Researcher: How does a small helical binder grip a surface where acidic side chains, which are costly to strip of water, lie among exposed hydrophobic groups? The target is a Knr4/Smi1-like domain-containing protein from Lactobacillales: MWLELLEKIERIESGYGEKLNSPINLDKIKSLSKNEINEVKIFIEQEYSRFLTKVNGLDFNGSVLYGLKTDDNCSAEVYDFFEYNNIWHEVEENKPFVFIGENNISWFVHNPSNDEYLELDMPSAEVVEKFNSLDDLLESFLSDAIEYAS

The starting minibinder is: SRELRRIKREYYEQLQEHPEIYEEFVEILERLRSGELSQEEFLEAYLDFLERNAEIFGELYDYYKEFYERR

Predicted structure:
Amino acid sequence: MWLELLEKIERIESGYGEKLNSPINLDKIKSLSKNEINEVKIFIEQEYSRFLTKVNGLDFNGSVLYGLKTDDNCSAEVYDFFEYNNIWHEVEENKPFVFIGENNISWFVHNPSNDEYLELDMPSAEVVEKFNSLDDLLESFLSDAIEYAS
Amino acid sequence: SRELRRIKREYYEQLQEHPEIYEEFVEILERLRSGELSQEEFLEAYLDFLERNAEIFGELYDYYKEFYERR
């Protein structure tokens, strides 16, 4: 379960005097979506909120899961979910995907058209691995982040 | 694909064994993430980086050289 991996990361960060980002309230998630990409908004509200209510994004030694910048947490340490999806969607081949995060070599995405979760090669967008669910993607992402951090 | 996955796994492992080269890659990647480089400019910088280190990353260099030439 990726929650156990997140707790492990929290212990590692605590050893360096760092803290994980505070969780986001569900009510704030619902309020953030005024002019945003509809598929990205839907994914956050229906799926990614499970992660955001535990931690508002993550940057663990260059392994990044996107979070949401809000009025209450205008931190430079949060990689904003909407901002980065806008950046990646400037490339036509990237537009089908909701981008969840990245590490130094890959993007991690959801394809809403077929409900796939994928690791894509950065920059070719070729499929590296498929996952059955967001939970499986997060588990793989966090496991790799821990393994390669040391 | 399985071939790309193998190559990228090996690449990541090699980066961990060469911290000075890894630091150089991170600097290029940060320029992409900041918007300083477009994705096309990033691919050019990345290809140059891999070429300079081809004794270590030769398979990945070959892969992206072909990818770049097909664009």
């Amino acid at each position: 379960m990726w929650l156990e991996l997140l707790e492990k990361i929290e212990r590692i960060e605590s050893g360096y005097g760092e803290k994980l980002n505070s969780p986001i309230n569900l009510d704030k998630i619902k309020s953030l979506s005024k002019n945003e990409i509809n598929e990205v908004k839907i994914f956050i509200e229906q799926e990614y909120s499970r992660f955001l209510t535990k931690v508002n994004g993550l940057d663990f030694n260059g392994s990044v899961l996107y979070g949401l910048k809000t009025d209450d947490n205008c931190s430079a340490e949060v990689y904003d979910f909407f901002e980065y999806n806008n950046i990646w969607h400037e490339v036509e081949e990237n537009k089908p995907f909701v981008f969840i995060g990245e590490n130094n070599i890959s993007w991690f995405v959801h394809n809403p058209s077929n409900d796939e979760y994928l690791e894509l090669d950065m920059p070719s967008a070729e499929v590296v691995e498929k996952f059955n669910s967001l939970d499986d993607l997060l588990e793989s992402f966090l496991s790799d982040a821990i393994e390669y951090a040391s | 694909s399985r071939e790309l996955r193998r190559i990228k796994r090996e690449y990541y492992e090699q980066l961990q064994e060469h911290p000075e080269i890894y630091e150089e890659f991170v600097e290029i990647l940060e320029r992409l993430r900041s918007g300083e480089l477009s994705q096309e400019e990033f691919l050019e910088a990345y290809l140059d980086f891999l070429e300079r280190n081809a004794e270590i990353f030769g398979e990945l260099y070959d892969y992206y050289k072909e990818f770049y030439e097909r664009r």

Modeller: It has to balance nonpolar burial against partners for polar groups. Every structure and binding effect here is computed, not measured. The binder has 71 residues, so higher numbers always belong to the target; lower ones are the binder's unless I say otherwise.

Researcher: Take methionine in place of Ser1, with tyrosine in place of Arg5 and valine in place of Lys8 on helix 1. Ser1 pairs backbones with Val127, Arg5 salt-bridges Glu119 and Glu129, and Lys8 bridges Asp121. Does that help or hurt?

Modeller: It hurts predicted binding, and no reliable pose emerges. Removing positive charges beside those carboxylates is a plausible cause.

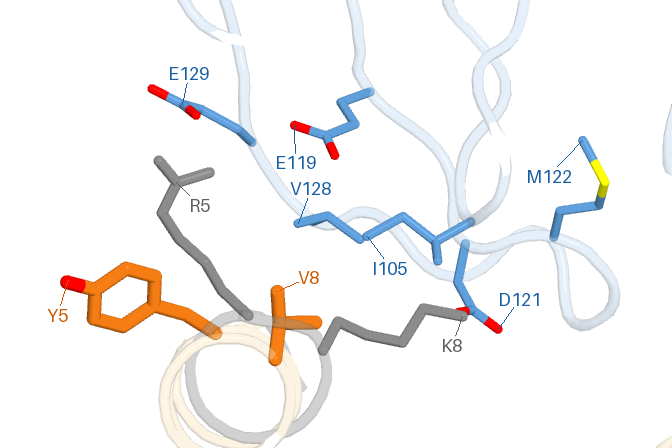
Tyrosine in place of Arg5 and valine in place of Lys8, overlaid on the earlier pose, with old side chains gray, new ones orange, and target residues including Glu119, Asp121 and Glu129 blue. Each close-up shows one of several predicted models, with close polar atoms joined by dashes; some don't hold up in repeat predictions, and the text doesn't count them.

Researcher: Any benefit from arginine in place of Lys8, phenylalanine in place of Leu32 and serine in place of Leu60? Leu32, on helix 2, touches Trp88; Leu60, on helix 4, has no lasting contact.

Modeller: No predicted benefit, no harm, so the starting design stays. Arg8 bridges Glu119 and Asp121, and Phe32 adds Trp107 and Met122. Arg9 loses its bridge to Asp144, perhaps offsetting those gains.

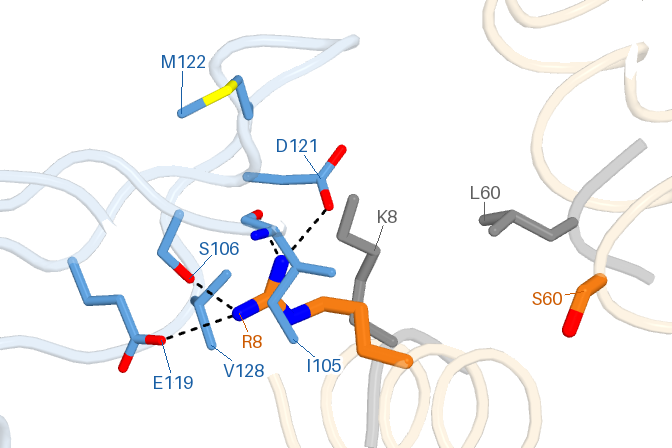
Arginine in place of Lys8 and serine in place of Leu60, with target Ile105, Glu119 and Asp121.

Researcher: What affinity change is expected from arginine in place of Tyr12, glutamine in place of Tyr46 and tyrosine in place of Phe67? Tyr12 on helix 1 touches Ile105 and Tyr148, Tyr46 on helix 3 touches Pro123, and Phe67 on helix 4 touches Ser124.

Modeller: A predicted increase, making this the best design so far. Arg12 keeps both contacts and adds Asn103, Gln46 only grazes the target, and Tyr67 hydrogen-bonds to Glu126. Added positive charge and a new hydroxyl may both suit this acidic surface.

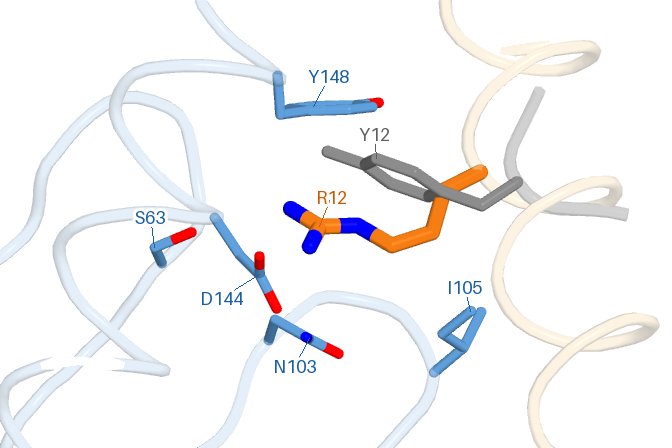
Arginine in place of Tyr12, with target Asn103, Ile105 and Tyr148.

Researcher: Would you expect glutamate in place of Arg12, arginine in place of Gln14 and lysine in place of Gln39 to loosen that design's hold? Gln14 has no regular partner; Gln39, on helix 3, touches Val91, Trp107 and Pro123 and hydrogen-bonds to Asn94.

Modeller: No, the modelled hold is about unchanged, and none is kept. Glu12 bonds to Asn104, Lys39 bridges Glu93, and Arg9 gains Glu119 and Glu129, possibly compensating for lost contacts.

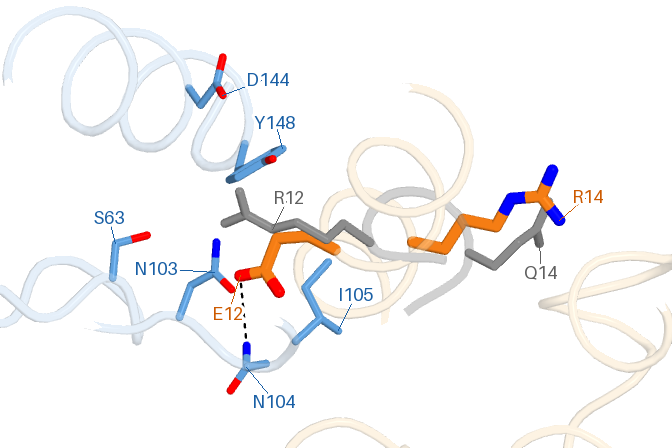
Glutamate in place of Arg12 and arginine in place of Gln14, with target Asn104, Ile105 and Tyr148.

Researcher: Does it help or hurt to put isoleucine in place of Tyr11, valine in place of Arg12, methionine in place of Gln39 and isoleucine in place of Gln46? Tyr11, like Arg12, rests against Ile105.

Modeller: It is predicted to hurt, leaving the binder's placement uncertain. These nonpolar replacements may sacrifice useful hydrogen bonding, such as Gln39's to Asn94.

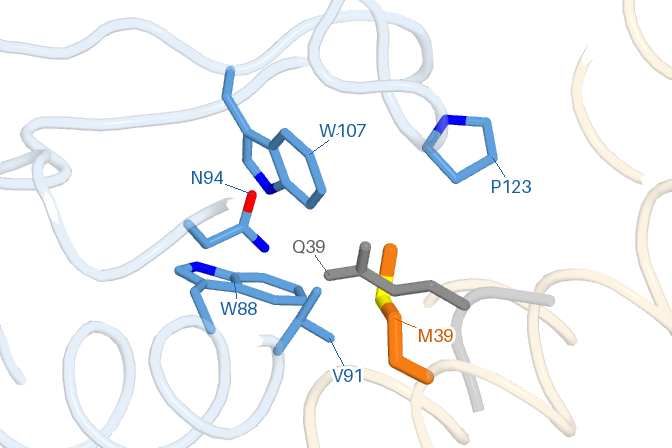
Methionine in place of Gln39, with target Val91, Asn94 and Trp107.

Researcher: Any benefit from phenylalanine in place of Leu4, tyrosine in place of Gln46 and leucine in place of Tyr68? Leu4 on helix 1 touches Glu126 and Val128; Tyr68 on helix 4 bonds to Asp121.

Modeller: None, it's a predicted liability. Phe4 meets Asp121 and Tyr46 regains Pro123, but Leu68 disengages and Gln39 leaves Trp107 and Pro123. The losses apparently outweigh the new packing.

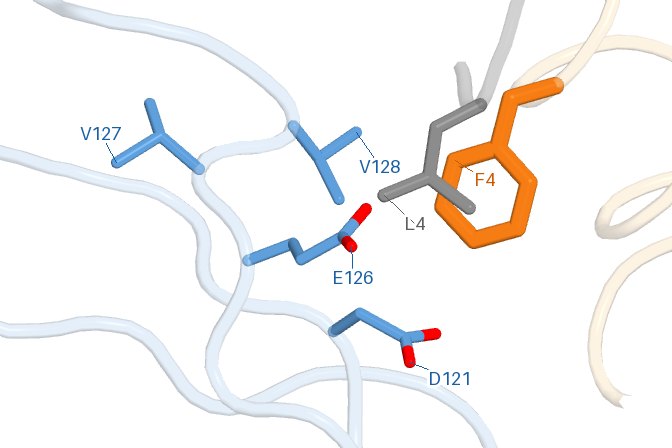
Phenylalanine in place of Leu4, with target Asp121, Glu126 and Val128.

Researcher: How should affinity change with lysine in place of Arg9, phenylalanine in place of Arg12 and asparagine in place of Gln39? Arg9, on helix 1, currently bridges Asp144.

Modeller: A decrease is expected. Lys9 bridges Glu147 instead, Phe12 touches Asn104 and Ile105 but not Tyr148, and Asn39 retains only Val91. The shorter amide may not reach Asn94.

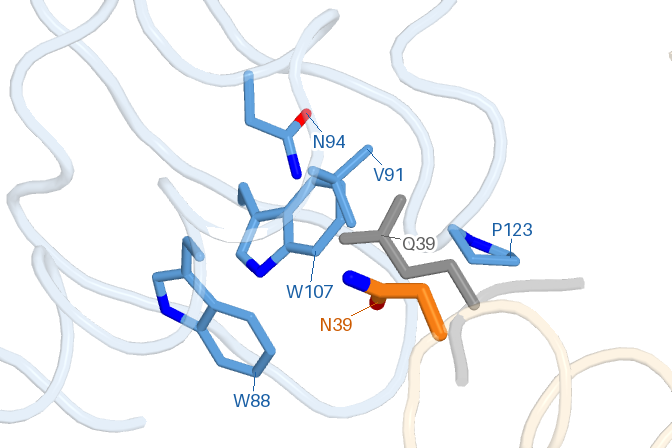
Asparagine in place of Gln39, with target Val91, Asn94 and Trp107.

Researcher: Would valine in place of Leu4, glutamate in place of Leu43, and asparagine in place of both Tyr67 and Arg71 loosen the hold? Leu43 on helix 3 grazes Pro123, Tyr67 bonds to Glu126, and terminal Arg71 touches Ser124.

Modeller: Yes, the predicted hold loosens greatly, with no dependable pose. Smaller side chains and an extra carboxylate near this acidic loop could both contribute.

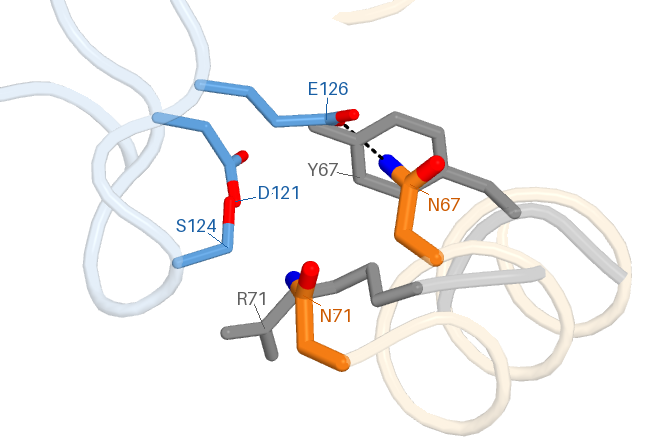
Asparagine in place of Tyr67 and Arg71, with target Asp121, Ser124 and Glu126.

Researcher: Do lysine in place of Arg9, glycine in place of Tyr11 and tyrosine in place of Arg71 help or hurt? The originals contact Asp144, Ile105 and Ser124, respectively.

Modeller: They hurt computed binding, and the new contacts are unclear. Glycine removes a packing ring and may also destabilize helix 1.

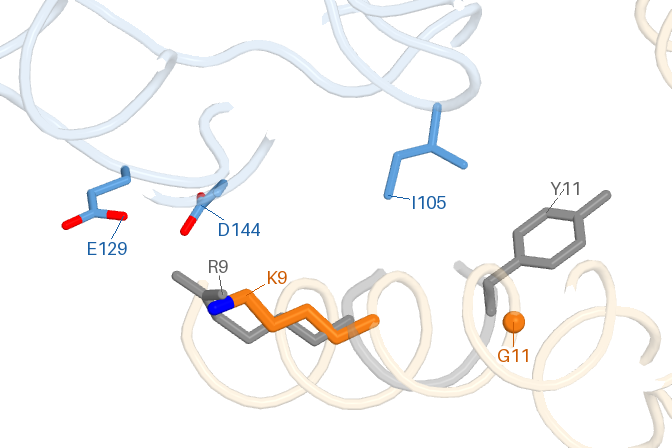
Lysine in place of Arg9 and glycine in place of Tyr11, with target Ile105, Glu129 and Asp144.

Researcher: Any benefit from leucine in place of Ser1, methionine in place of Lys8 and valine in place of Tyr22? The first two still engage Val127 and Asp121; Tyr22, on helix 2, bonds to Asn104.

Modeller: None, it's a large predicted liability, without a trustworthy pose. Methionine approximates lysine's length but lacks its charge, so an unpaired Asp121 is one suspect.

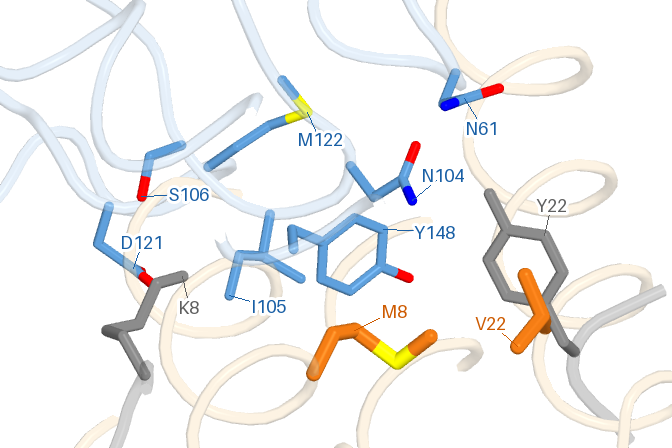
Methionine in place of Lys8 and valine in place of Tyr22, overlaid on the earlier pose, with target Asn104, Ile105 and Asp121.

Researcher: What affinity change is expected from lysine in place of Gln16, tyrosine in place of Phe25, and glutamate in place of both Gln46 and Asp62? Gln16 on helix 1 bonds to Tyr148's backbone, Phe25 on helix 2 touches Asn104, Gln46 skims Met122 and Pro123, and Asp62 on helix 4 has no stable partner.

Modeller: A large predicted increase, and all four carry forward. Tyr25 keeps its packing and adds a hydrogen bond to Asn104's backbone, while the other three leave their contacts unchanged. Arg12 also bonds to Asn104. The hydroxyl is an attractive explanation, but its effect isn't isolated.

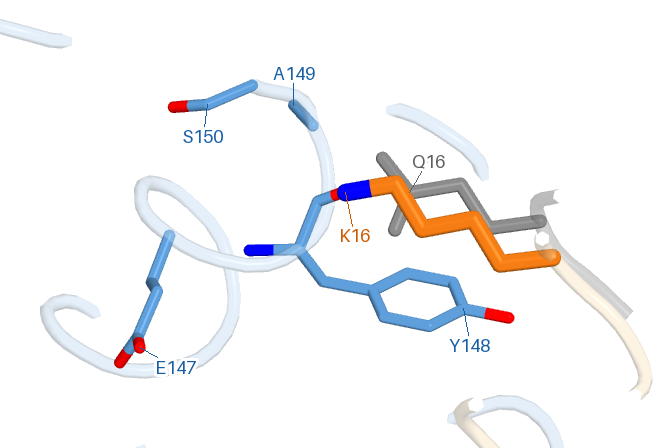
Lysine in place of Gln16, with target Glu147, Tyr148 and Ser150.

Researcher: Would alanine in place of Ser1, leucine in place of Glu13 and lysine in place of Leu32 loosen the hold? Ser1 pairs with Val127, Glu13 on helix 1 brushes Tyr148, and Leu32 touches Trp88 and Met122.

Modeller: Yes, the modelled hold loosens sharply, and the pose is unresolved. Lysine's charge probably fits poorly against those hydrophobic groups.

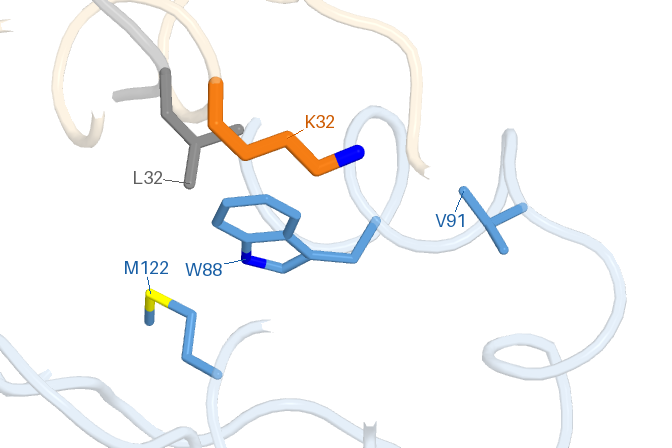
Lysine in place of Leu32, with target Trp88, Val91 and Met122.

Researcher: Does it help or hurt to put methionine in place of Val26 on helix 2, with proline in place of Gly58 and isoleucine in place of Leu60 on helix 4? None of the originals consistently touches the target.

Modeller: It helps predicted binding, and all three join the best design so far. Met26 reaches Asn104 and Lys16 gains Glu147's backbone, though Tyr22 loses its Asn104 bond. Methionine's length may matter; Pro58 and Ile60 stay off the interface, so any contribution is probably indirect.

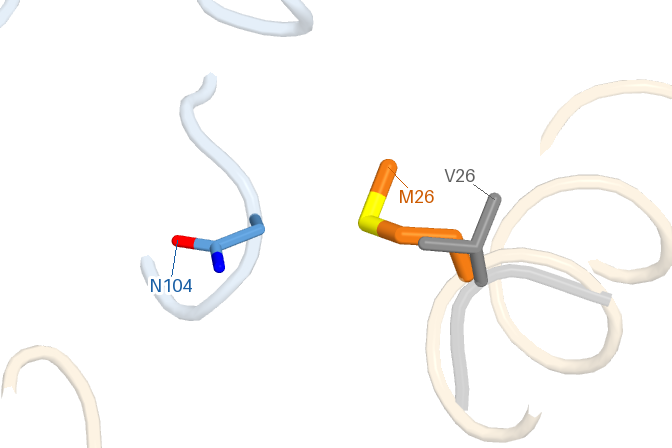
Methionine in place of Val26, with target Asn104.

Researcher: Any benefit from arginine in place of Tyr25, glutamate in place of Arg33, aspartate in place of Glu46 and glutamine in place of Arg70? Tyr25 holds Asn104, Glu46 is marginal, Arg33 on helix 2 bridges Glu102, and Arg70 on helix 4 bridges Glu126.

Modeller: None, the set is a computed liability. Arg25 keeps the backbone bond without the packing, Asp46 stays marginal, and Gln70 disengages. Glu33 touches Tyr84 and Trp88 but lies near Glu102, which likely repels it.

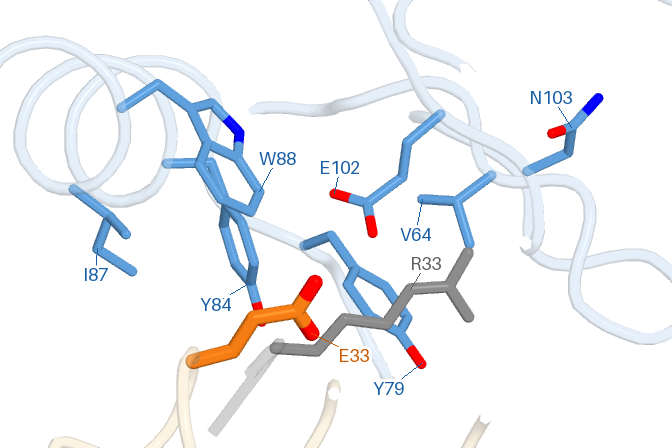
Glutamate in place of Arg33, with target Tyr84, Trp88 and Glu102.

Researcher: How should affinity respond to leucine in place of both Arg12 and Met26, with histidine in place of Tyr63? Arg12 now bridges Asp144 and, like Met26, contacts Asn104. Tyr63 on helix 4 bonds to Ser124 and Glu126.

Modeller: With a large predicted decrease. Leu12 keeps only Ile105, Leu26 scarcely reaches Asn104, His63 loses contact, and Arg9's bridges to Glu119 and Glu129 vanish. Shorter side chains seem unable to sustain this polar network.

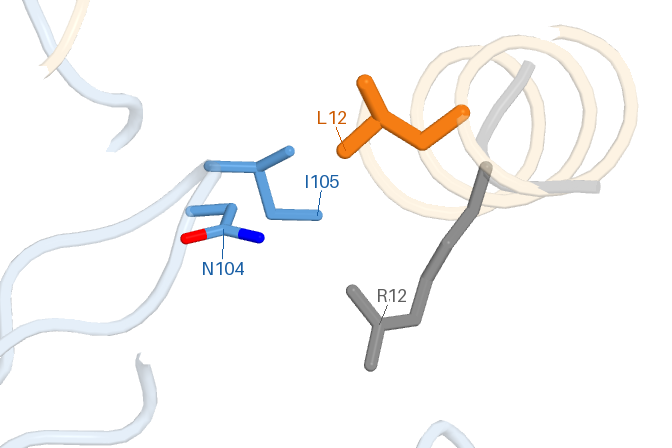
Leucine in place of Arg12, with the earlier binder overlaid on the new pose beside target Asn104 and Ile105.

Researcher: Would valine in place of Lys8, glycine in place of Arg12 and arginine in place of Gln39 loosen the hold? Their current partners include Asp121, Asp144 and Asn94, respectively.

Modeller: Yes, it is predicted to loosen greatly. Val8 and Gly12 make only glancing contacts, while Arg39 keeps Trp107 and Pro123 without glutamine's hydrogen bonds. Losing charge and packing together on helix 1 probably matters.

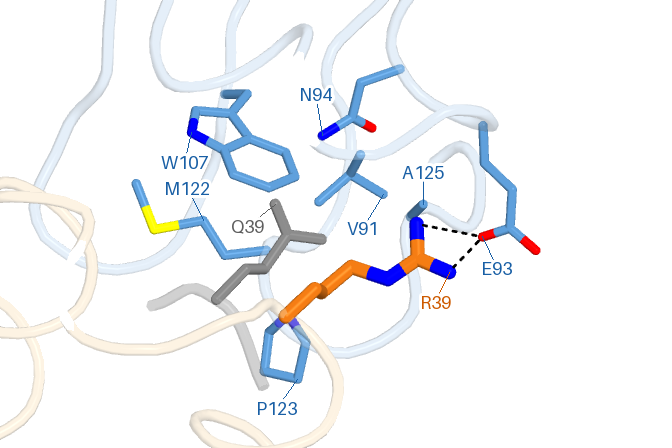
Arginine in place of Gln39, with target Asn94, Trp107 and Pro123.

Researcher: Do glutamine in place of Leu4 and leucine in place of both Arg5 and Lys8 help or hurt? All three originals touch Val128; Arg5 bridges Glu129 and Lys8 bridges Asp121.

Modeller: They hurt predicted binding badly. Gln4 brushes Glu126, and the leucines touch Val128 and Asp121 without salt bridges. The binder shifts and Ser1 loses Val127, suggesting that this stretch helps position helix 1.

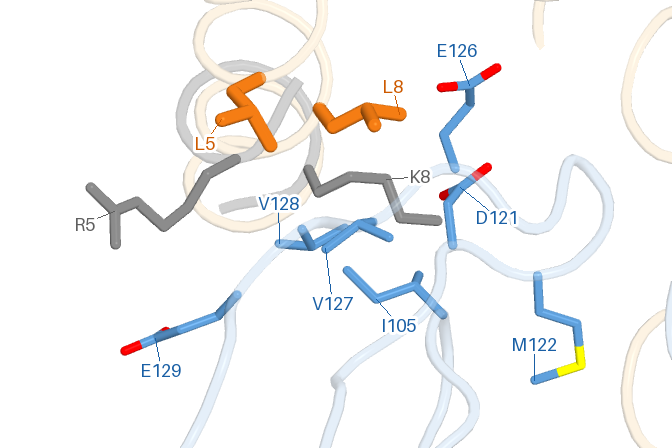
Leucine in place of Arg5 and Lys8, with target Asp121, Val128 and Glu129.

Researcher: Any benefit from asparagine in place of both Tyr25 and Tyr63, serine in place of Tyr64 and methionine in place of Tyr67? Tyr25 holds Asn104, while the helix 4 tyrosines line the stretch from Asp121 to Glu126.

Modeller: None, it's a major predicted liability. Asn25 bonds to Asn104 and Met67 touches Ser124 and Glu126, but Asn63 and Ser64 lose contact. Polarity without tyrosine's reach appears insufficient.

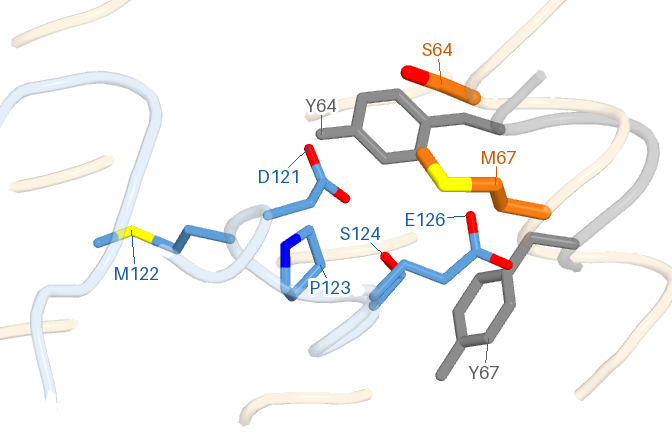
Methionine in place of Tyr67 and serine in place of Tyr64, with target Asp121, Pro123, Ser124 and Glu126.

Researcher: What affinity change is expected from asparagine in place of Arg9, lysine in place of Tyr11 and phenylalanine in place of Lys16? Arg9 bridges Glu119 and Glu129, Tyr11 touches Ile105, and Lys16 bonds to the backbones of Glu147, Tyr148 and Ser150.

Modeller: A large computed decrease. Lys11 and Phe16 retain packing on Ile105 and Tyr148, but Asn9 merely skims Tyr148. The missing salt bridges and backbone bonds are the likely cost.

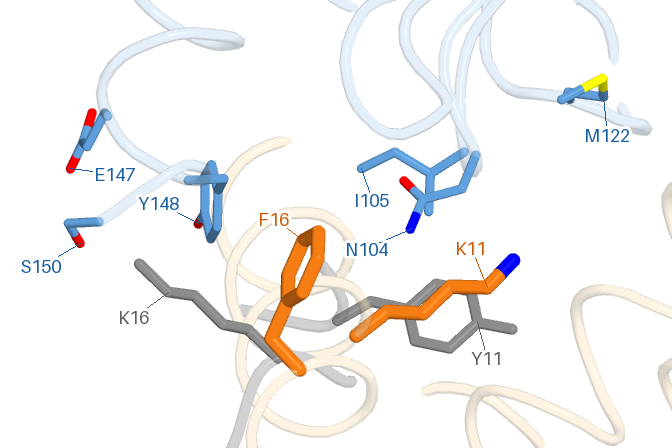
Phenylalanine in place of Lys16 and lysine in place of Tyr11, with target Ile105, Glu147 and Tyr148.

Researcher: Which design is best overall?

Modeller: The one carrying Arg12, Lys16, Tyr25, Met26, Glu46, Pro58, Ile60, Glu62 and Tyr67. It has a confidently modelled interface and is predicted to bind far better than the start: SRELRRIKREYREQLKEHPEIYEEYMEILERLRSGELSQEEFLEAELDFLERNAEIFPEIYEYYKEYYERR

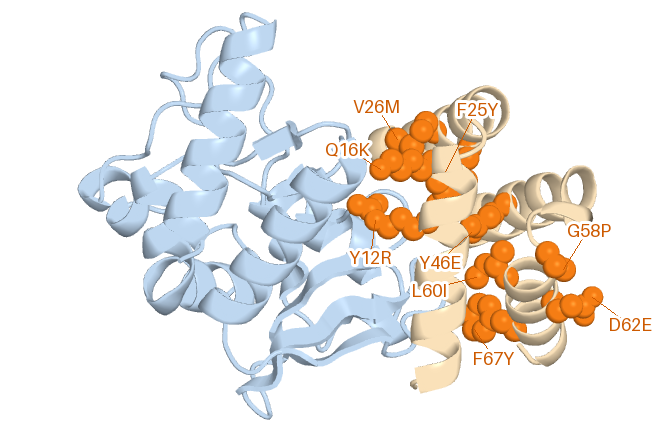
The final complex, with the target pale blue, the binder pale orange, and side chains that differ from the start as orange spheres.

Researcher: What does this target want from a binder?

Modeller: The substitutions come in groups, so individual roles are inferred. The predictions favor long, positive side chains along helix 1: Arg5, Lys8, Arg9 and Arg12 for the carboxylates, and Lys16 for the target's terminal backbone. Arg33 and Arg70 extend the charge pairing. There is some latitude, since arginine at 8 and glutamate at 12 each appear in a roughly neutral variant.

They also favor Tyr25 and Met26 against Asn104, hydrophobic side chains at 4 and 32 for Val128 and Trp88, glutamine at 39 to reach Asn94, and tyrosines at 63, 64 and 67 along the Pro123 loop. They argue against nonpolar replacements for helix 1's basic residues, an acid facing Glu102, a charge at 32, and small polar residues where tyrosine supplies both packing and a hydrogen bond.